Mutating an antibody Fv against a HicA family toxin

The target was a type II toxin-antitoxin system HicA family toxin from Akkermansia, possibly one domain of it.

Target sequence: MRIRNLIAQLEDAGFVLVRTRGDHRIYEYRDATDHHLIAGVTIAGHDPDNAPPYLIREVRDAIEAAGGTWED

Starting Fv, with heavy and light chains each numbered sequentially: VH: EVQLVQSGAEVKKPGESLRISCKGSGYTSTDYTIEWVRQMPGKGLEWMGDILLQNSYTNYSPSFQGHVTISADKSISTAYLQWSSLKASDTAMYYCARFGEGGGTGFEYWGQGTLVTVSS VL: DIVMTQTPLSLPVTPGEPASISCKSSQSLYDSEYGENWLTWYLQKPGQSPQLLIYWASNRASGVPDRFSGSGSGTDFTLKISRVEAEDVGVYYCQNIDYYTVTFGQGTKLEIK

The two are predicted to dock like this:
């Protein structure tokens, strides 16, 4: 699975890129009403790279914590 | 070469508005977040907030939320810091900064600073 | 919020002698996924913008002399200068940058005595 596929799933689940820290992209999902942070995940690496297993797990966990659906 | 160039020093009166700028060059500005840092005379560094240029997503320190406005014009690779009504306590040096290329590098690039003096 | 506490706040040093600055965080800065600590050190020389010295708690930034070293993990961090030179005067700041917050320590003013 490529990093670009993880990002597409994050965006489909309503996550927003809120800042960068070098090659790290910080995605957040916030409550629509009071904007408190519900879930966050940081993506290290570039879009064409293969995602390591730990990152796939973290993205899945973040999407599920936000109430979204993960697609294998 | 990465450079952050800030607008010149300002002398203002209480109640006046002000917008200062930070222009980036030598990199793809839309890929990066620009940080704003205040240093009051004789005091330490304080993070004010930041902005991701590609989508203008803005994050504020709780201490500065509602007191300043951070904005950007990505077409000219520029971030802004602005006040609608300056106070004497806004007298400070203001820096912009950018994170380095690696995840843990901190603020590797700094602007030269903009001195803002607010006095009657 | 993470609080960063530096000691000492003022550090007079004789040239050629070592210096040591402590930075303590109210929460662990260790990131188990990267095996690194989110701790950065800066020097602000008189009249200048801050400059990066150390990142990931122990990595020297480009152009930083090897007399500067960073150490520590979790909540306790140290910046050491093995032999202080006149050009090392200024204010040293530690900083936590996590994914959500940015916090500076209060600063340590290093002076030649």
């Amino acid at each position: 699975m490529r990093i670009r596929n993880l990002i597409a799933q994050l965006e489909d689940a309503g996550f927003v890129l809120v800042r960068t820290r070098g090659d790290h992209r910080i995605y957040e999902y916030r409550d629509a009403t009071d904007h408190h942070l519900i879930a966050g995940v940081t993506i290290a690496g570039h879009d064409p790279d293969n995602a390591p297993p730990y990152l796939i797990r973290e993205v899945r966990d973040a999407i599920e914590a936000a109430g979204g659906t993960w697609e294998d | 070469e990465v450079q952050l160039v800030q607008s010149g020093a300002e002398v203002k009166k209480p109640g006046e508005s002000l917008r200062i700028s930070c222009k980036g060059s030598g990199y793809t500005s839309t890929d990066y977040t620009i940080e704003w840092v205040r240093q009051m005379p004789g005091k330490g560094l304080e993070w004010m907030g930041d902005i991701l240029l590609q989508n203008s997503y803005t994050n504020y320190s709780p201490s500065f939320q509602g007191h300043v406005t951070i904005s950007a014009d990505k077409s000219i690779s520029t971030a802004y810091l602005q006040w609608s009504s300056l106070k004497a306590s806004d007298t400070a040096m203001y820096y912009c900064a950018r994170f380095g290329e690696g995840g843990g590098t901190g603020f590797e690039y700094w602007g030269q600073g903009t001195l803002v003096t607010v006095s009657s | 919020d993470i609080v960063m506490t530096q000691t000492p706040l003022s550090l007079p040093v004789t040239p050629g002698e070592p210096a040591s600055i402590s930075c303590k965080s109210s929460q662990s800065l260790y990131d188990s996924e990267y095996g690194e600590n989110w701790l950065t050190w800066y020097l602000q020389k008189p009249g200048q913008s801050p400059q990066l010295l150390i990142y990931w708690a122990s990595n020297r930034a480009s152009g930083v002399p090897d007399r500067f070293s960073g150490s520590g993990s979790g909540t306790d961090f140290t910046l050491k200068i093995s032999r202080v030179e006149a050009e090392d005067v200024g204010v040293y700041y530690c900083q936590n940058i996590d994914y959500y917050t940015v916090t500076f320590g209060q600063g340590t003013k290093l002076e030649i005595k």

All structures and binding changes described here came from computation, and none was observed in an experiment.

The first design combined light E33R + Y100D. Light E33 had rested on target Y54, close to the like charge of E58, and light Y100 had packed against target I26 and E28. Computed binding went up, and this became the running best. Light R33 formed a salt bridge with target E58, while light D100 hydrogen-bonded through its backbone to target R19 but sat near the acidic E28. Turning repulsion into attraction at E58 probably helped, though the mutations were not tested separately.

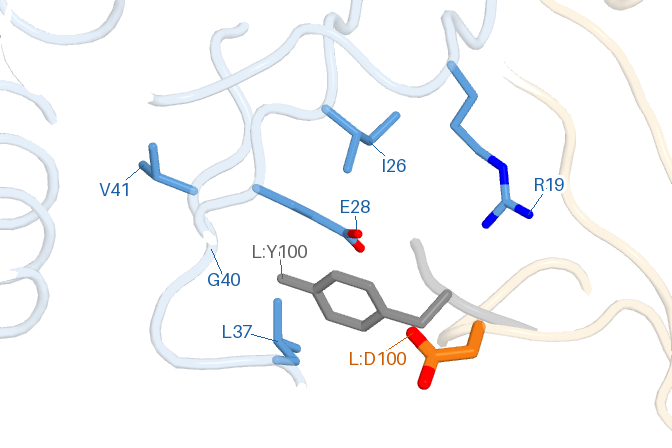
Light Y100D near target R19, I26 and E28, with the old side chain gray, the new one orange and target residues blue. Here and below, any dashes link polar atoms that lie close in one sampled model; the discussion ignores those that don't recur across predictions.

Next came heavy Y32P + N59I and light Y34R + Y99F. Heavy N59 had hydrogen-bonded to the backbone of target V18, and light Y34 had lain against target H24 and A44. Heavy Y32 had only grazed target T20, and light Y99 target R19 and R21. The calculation disfavored this design. Light F99 gained packing around target I26 and L37, but heavy I59 could not keep the hydrogen bond and light R34 made little contact. Those losses may have outweighed the gain.

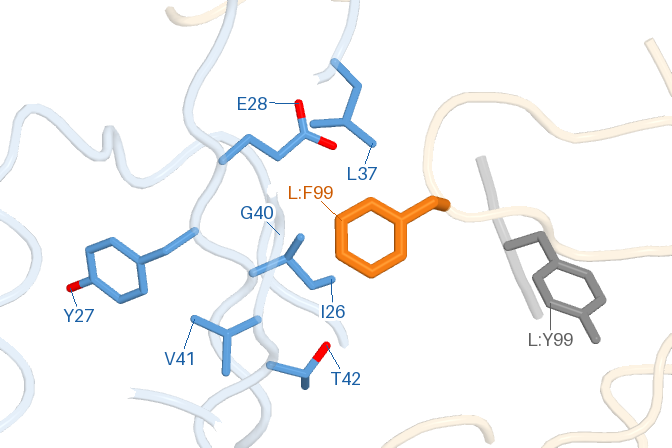
Light Y99F beside target I26, E28, L37 and T42.

Heavy E101D + G104P was paired with light Y99L. Heavy E101 had shared a backbone hydrogen bond with target D23, heavy G104 had no steady contact, and light Y99 had brushed target R19 and R21. The design was expected to be a stronger binder and became the running best. Heavy D101 kept the bond, heavy P104 packed on target R21 and H24, and the backbone of light L99 bonded to both arginines. Proline plausibly added contact surface while stiffening the loop.

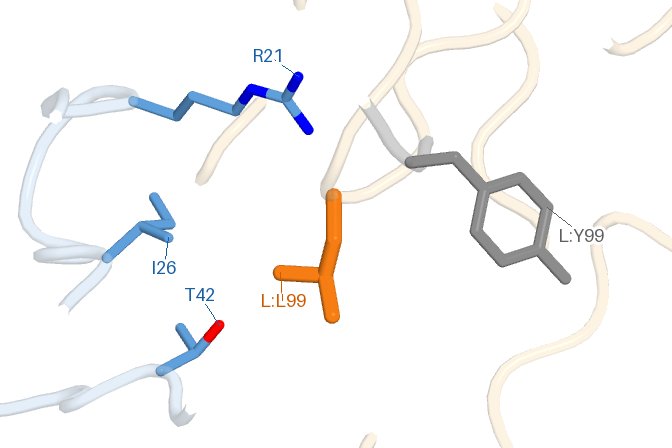
Light Y99L with target R21, I26 and T42.

Heavy Y32K + L52G + D101N and light I97R followed. Heavy L52 had packed on target L17 and V18, and heavy D101 had bonded to the target D23 backbone. Heavy Y32 and light I97 had lain at the margins of target T20 and R21, respectively. The predicted effect was strongly negative, and the complex could not be modelled reliably. Removing a hydrophobic side chain and placing arginine near target R21 were both possible causes.

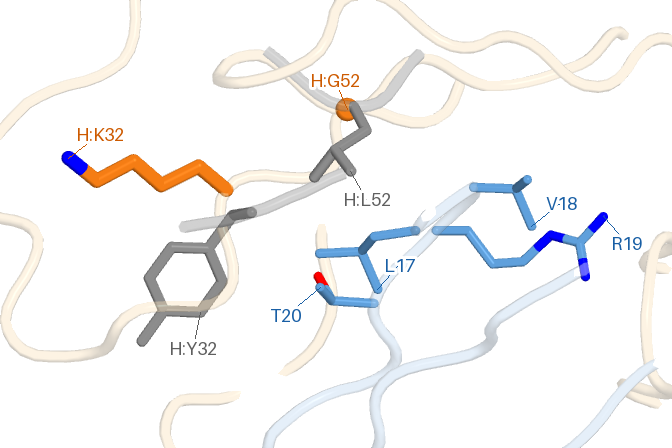
Heavy L52G + Y32K laid onto the earlier design's pose, near target L17, V18, R19 and T20.

In heavy D31S + N55I + G103K, the original D31 had made a backbone hydrogen bond to target T20, N55 had bonded to the backbone of target L17, and G103 had skimmed target D23. Computed binding fell sharply. Both hydrogen bonds disappeared, and heavy K103 formed no salt bridge with target D23. Isoleucine has no polar group to offer an exposed strand backbone, which may explain part of the drop.

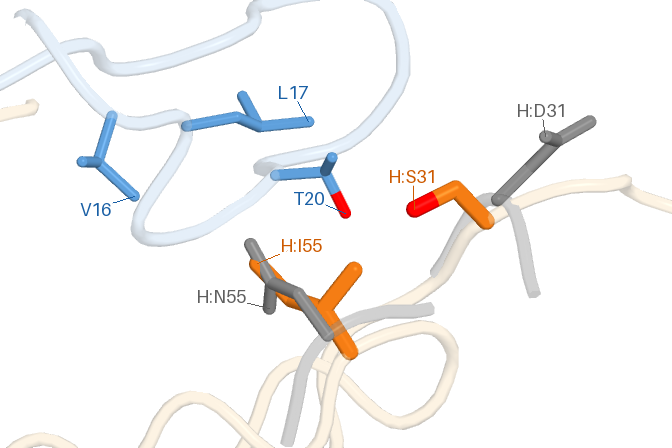
Heavy N55I + D31S beside target V16, L17 and T20.

Heavy Y57W + G103I replaced a tyrosine that had packed on target V16 and V18 and hydrogen-bonded to R30, along with the glycine near target D23. This was predicted to impair binding severely. No dependable pose emerged, so the cause was uncertain. Tryptophan is larger than tyrosine and lacks its hydroxyl, while isoleucine restricts a loop far more than glycine does.

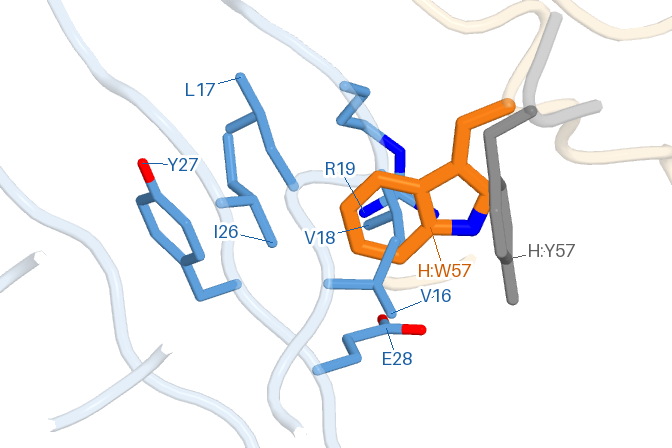
Heavy Y57W laid onto the earlier design's pose, near target V16, L17 and V18.

Another design joined heavy G100Y + D101Y to light D98Q + D100Q. Heavy G100 had grazed target G22, and the backbones of heavy D101 and light D98 had bonded to target D23 and R21, respectively. Light D100 had by now formed a salt bridge with target R19. The calculation strongly disfavored the design and left its placement uncertain. Added bulk beside the target's loop and lost negative charge near its arginines could both have contributed.

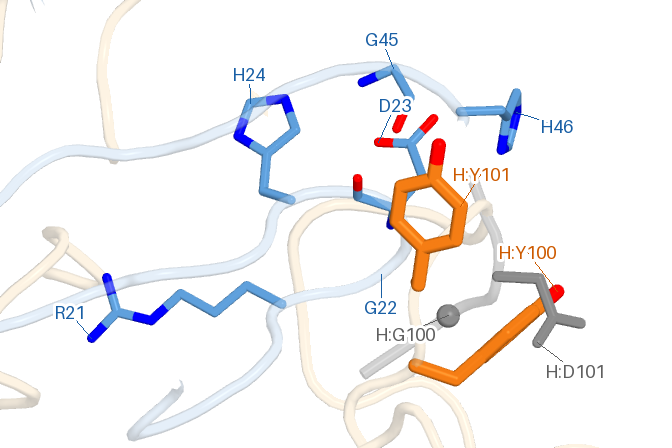
Heavy D101Y + G100Y laid onto the earlier design's pose, by target R21, G22, D23 and H24.

Heavy L52F + F99K changed the leucine resting on target L17 and V18 and the phenylalanine resting on target R21. A much weaker binder was expected, and no convincing complex was obtained. Lysine would bring positive charge up to the arginine, and the larger ring at heavy 52 might crowd the strand.

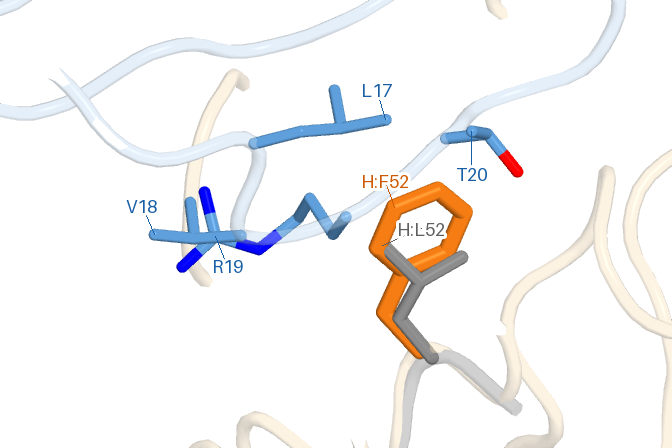
Heavy L52F laid onto the earlier design's pose, against target L17, V18, R19 and T20.

Heavy Y57E + G100N was tried with light T101D. Heavy Y57 had contacted target V16, V18 and R30, whereas heavy G100 and light T101 had only brushed target G22 and R21, respectively. Computed binding dropped steeply, with no trustworthy pose to inspect. Glutamate might in principle pair with target R30, but it would be a poor substitute for a ring covering the valines.

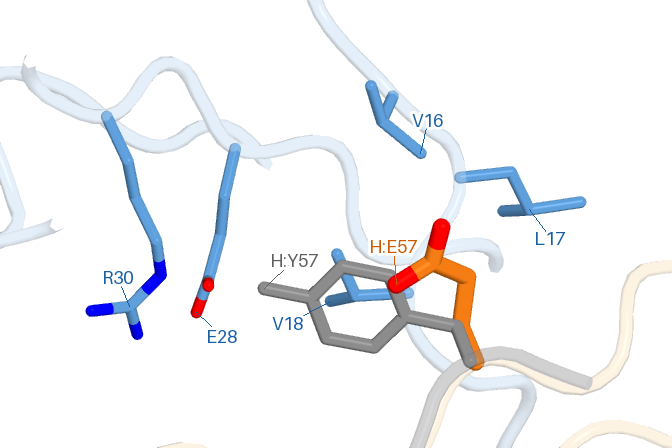
Heavy Y57E laid onto the earlier design's pose, near target V16, V18, E28 and R30.

The next combination was heavy Y57F + G103Y + P104D. Heavy Y57 had engaged target V16, V18 and R30, heavy G103 had skimmed target D23, and heavy P104 had packed on target R21 and H24. The predicted effect was large and negative. Heavy F57 kept the valine contacts but lost the bond to target R30. Heavy Y103 reached target H24, while heavy D104 had no stable partner. The missing hydroxyl and proline packing were likely costs.

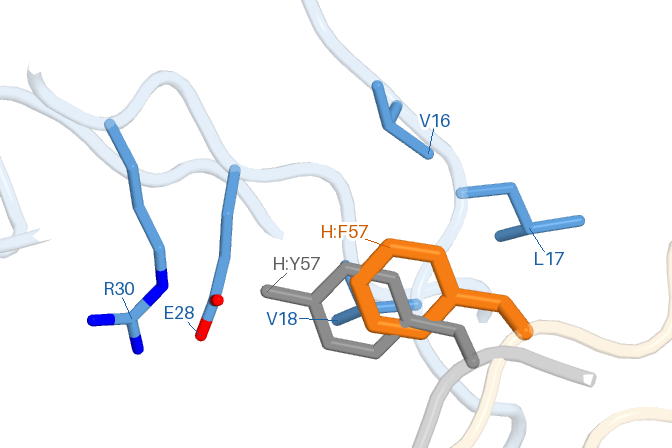
Heavy Y57F with target V16, V18 and R30.

Heavy P104I was combined with light R33Y + D100Y. The proline had lain on target R21 and H24, and light R33 and D100 had formed salt bridges with target E58 and R19, respectively. This design was expected to bind far more weakly. Heavy I104 merely grazed target G22, light Y33 packed on target Y54, and light Y100 held target R19 only by a backbone hydrogen bond. New salt bridges from heavy E35 and D50 to the target's arginines apparently did not compensate.

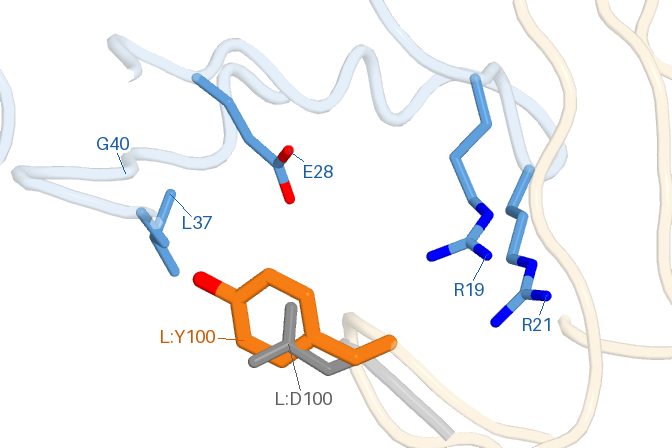
Light D100Y near target R19, R21 and E28.

Heavy G102T accompanied light D98W + L99S + V102E. Through their backbones, heavy G102 had bonded to target D23, light D98 to target R21, and light L99 to target R19 and R21. Light V102 had made only slight contact with target R21. The calculation favored this design, making it the running best. Light E102 formed salt bridges with both arginines, and heavy D50 paired with target R19. Light S99 kept the bond to target R21, and heavy G103 took over the one to target D23. Heavy T102 and light W98 made little or no contact, so the glutamate seemed the likeliest source of the gain.

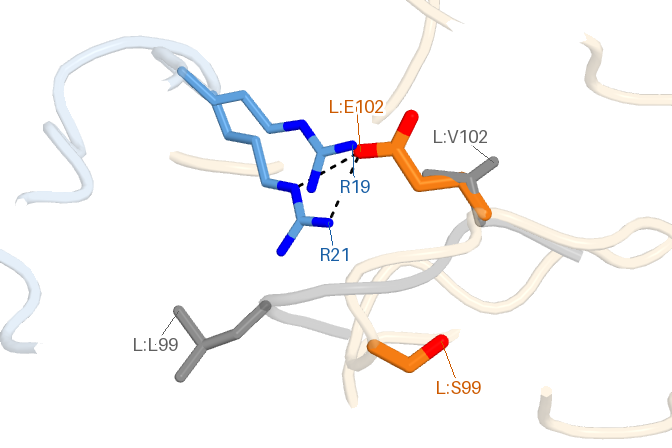
Light L99S + V102E beside target R19 and R21, with the old binder laid onto the new pose.

Heavy D50W and light R33S replaced the residues that had formed salt bridges with target R19 and E58, respectively. Computed binding went down greatly. Heavy W50 packed on target V18 and R19, but heavy N59 lost its hold on the same residues, and light S33 made no lasting contact. Although heavy E35 picked up target R19, the design probably suffered from lost charge pairing and a crowded strand edge.

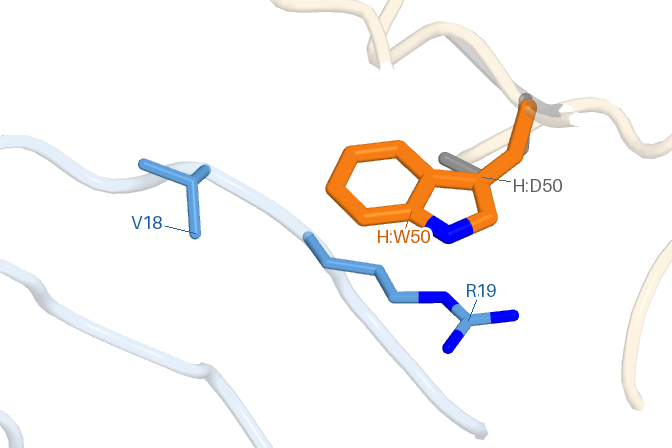
Heavy D50W against target V18 and R19.

Heavy F99Y was tested with light Y34M + D100R. Heavy F99 had packed on target R21, and light Y34 on target H24 and A44. Light D100 had paired with target R19 while lying near E28. Predicted binding was essentially unchanged, and the running best was retained. Heavy Y99 preserved the packing, while light M34 touched the target only lightly. Light R100 kept a backbone bond to target R19 and paired with E28, but approached the positive R30. Either charge at light 100 thus met both a partner and a like charge, which may have evened out.

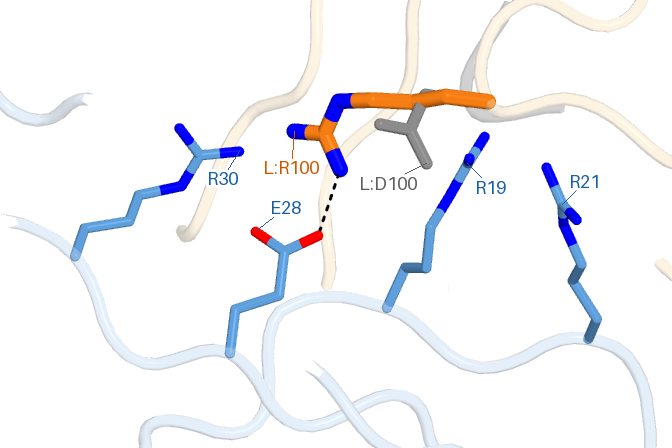
Light D100R among target R19, R21, E28 and R30.

Heavy N55Y + Y57I altered the asparagine bonded to the target L17 backbone and the tyrosine touching target V16, V18 and R30. The pair was predicted to impair binding greatly. Heavy Y55 packed on target L17 without the hydrogen bond, heavy I57 reached only target V18, and heavy N59 lost its strand contacts. Packing alone seemed unable to replace the polar bonds along this strand.

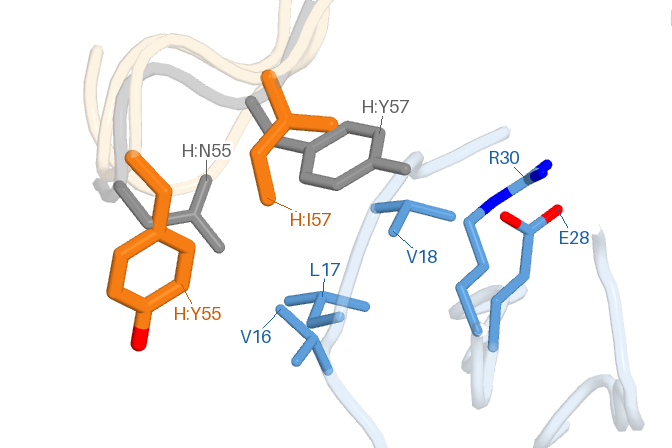
Heavy Y57I + N55Y along target V16, L17 and V18, with R30 nearby.

Heavy Q54E came with light R33N + Y34N + E102I. Heavy Q54 had brushed target L17, and light Y34 had packed on target H24 and A44. Light R33 had paired with target E58, and light E102 with target R19 and R21. The predicted effect was negative. Light N33 still hydrogen-bonded to target E58 and light I102 still packed on target R21, but their salt bridges were gone, as was that of heavy D50. Heavy E54 and light N34 made little or no contact. Neutral replacements probably preserved only part of the attraction.

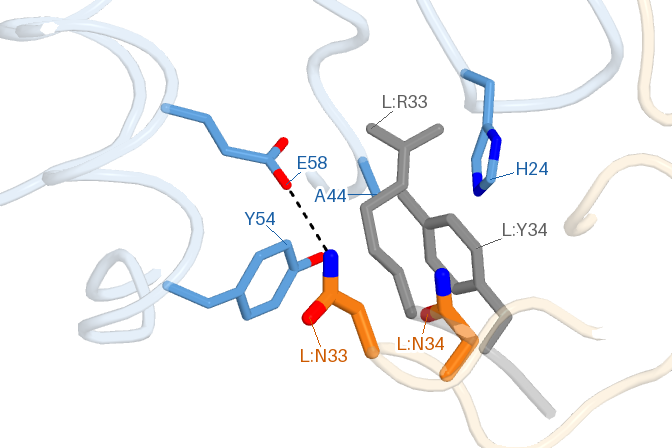
Light R33N + Y34N near target H24, A44, Y54 and E58.

In heavy D50E + N55L + G100L, the original D50 had paired with target R19, N55 had bonded to the target L17 backbone, and G100 had grazed target G22. The design was heavily disfavored by the calculation and could not be placed with confidence. Glutamate kept the charge but added length, and the leucines removed a hydrogen-bonding side chain and a flexible glycine. Any of these could have been responsible.

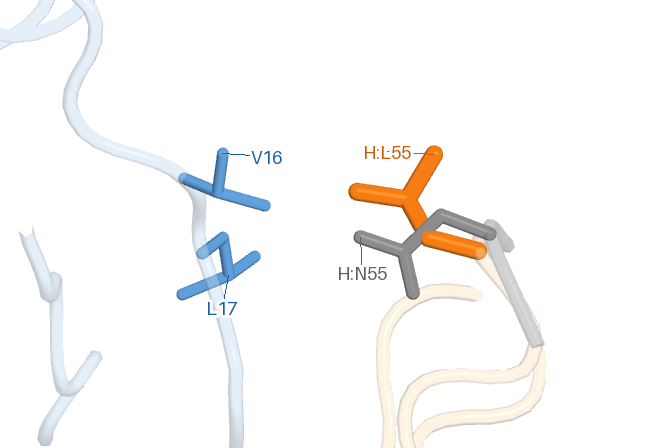
Heavy N55L beside target V16 and L17.

Heavy G103Y was joined to light Y34P + I97V. Heavy G103 and light I97 had made backbone hydrogen bonds to target D23 and R21, respectively, and light Y34 had rested on target H24 and A44. The result was expected to be a much weaker binder. Both bonds were lost and light P34 had no steady contact, although the backbone of light W98 now bonded to target R21. Changes in loop shape may have been to blame.

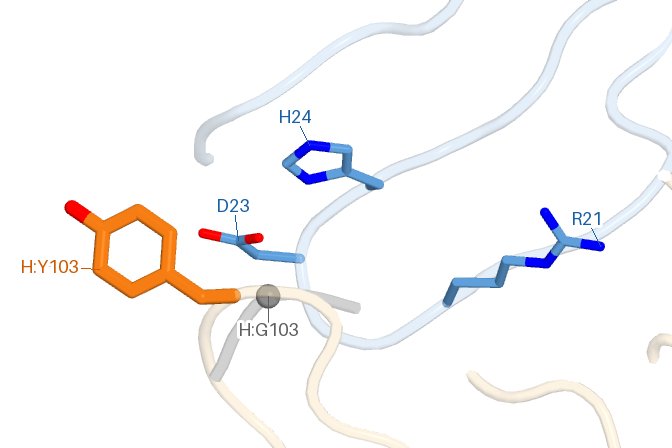
Heavy G103Y near target R21, D23 and H24.

The best design overall carried heavy E101D + G102T + G104P and light E33R + D98W + Y99S + Y100D + V102E. It was predicted to bind far better than the starting Fv, with a confidently modelled interface.

Final sequence: VH: EVQLVQSGAEVKKPGESLRISCKGSGYTSTDYTIEWVRQMPGKGLEWMGDILLQNSYTNYSPSFQGHVTISADKSISTAYLQWSSLKASDTAMYYCARFGDTGPTGFEYWGQGTLVTVSS VL: DIVMTQTPLSLPVTPGEPASISCKSSQSLYDSRYGENWLTWYLQKPGQSPQLLIYWASNRASGVPDRFSGSGSGTDFTLKISRVEAEDVGVYYCQNIWSDTETFGQGTKLEIK

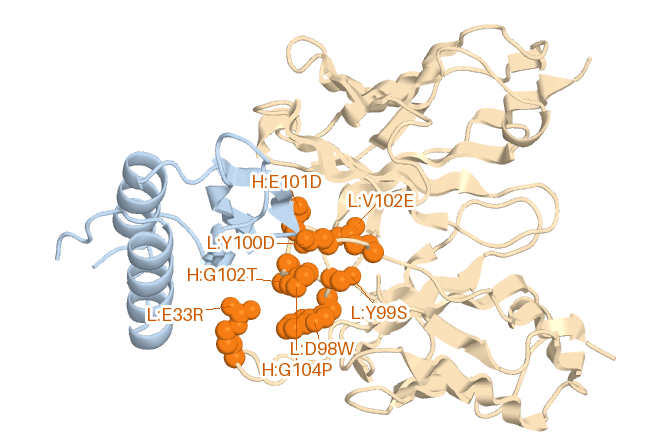
The whole final complex, with the target pale blue, the binder pale orange and side chains that differ from the start as orange spheres.

Because mutations always came in groups, the preferences at single positions remained inferences. The predictions favored acidic side chains at heavy 50 and light 102 facing target R19 and R21, supported by an aromatic ring at heavy 99, proline at heavy 104 and backbone hydrogen bonds from light CDR3. Along target V16 to T20, they favored keeping heavy D31, T33, L52, N55, Y57 and N59, which combined hydrophobic packing with hydrogen bonds to the strand. Arginine at light 33 suited target E58, whereas light 100 appeared to accept either charge and light 34 could exchange tyrosine for methionine. The predictions argued against larger residues at heavy G100 and G103 beside the target's G22 and D23 loop, against replacing heavy Y57, and against giving up salt bridges or strand hydrogen bonds for hydrophobic bulk.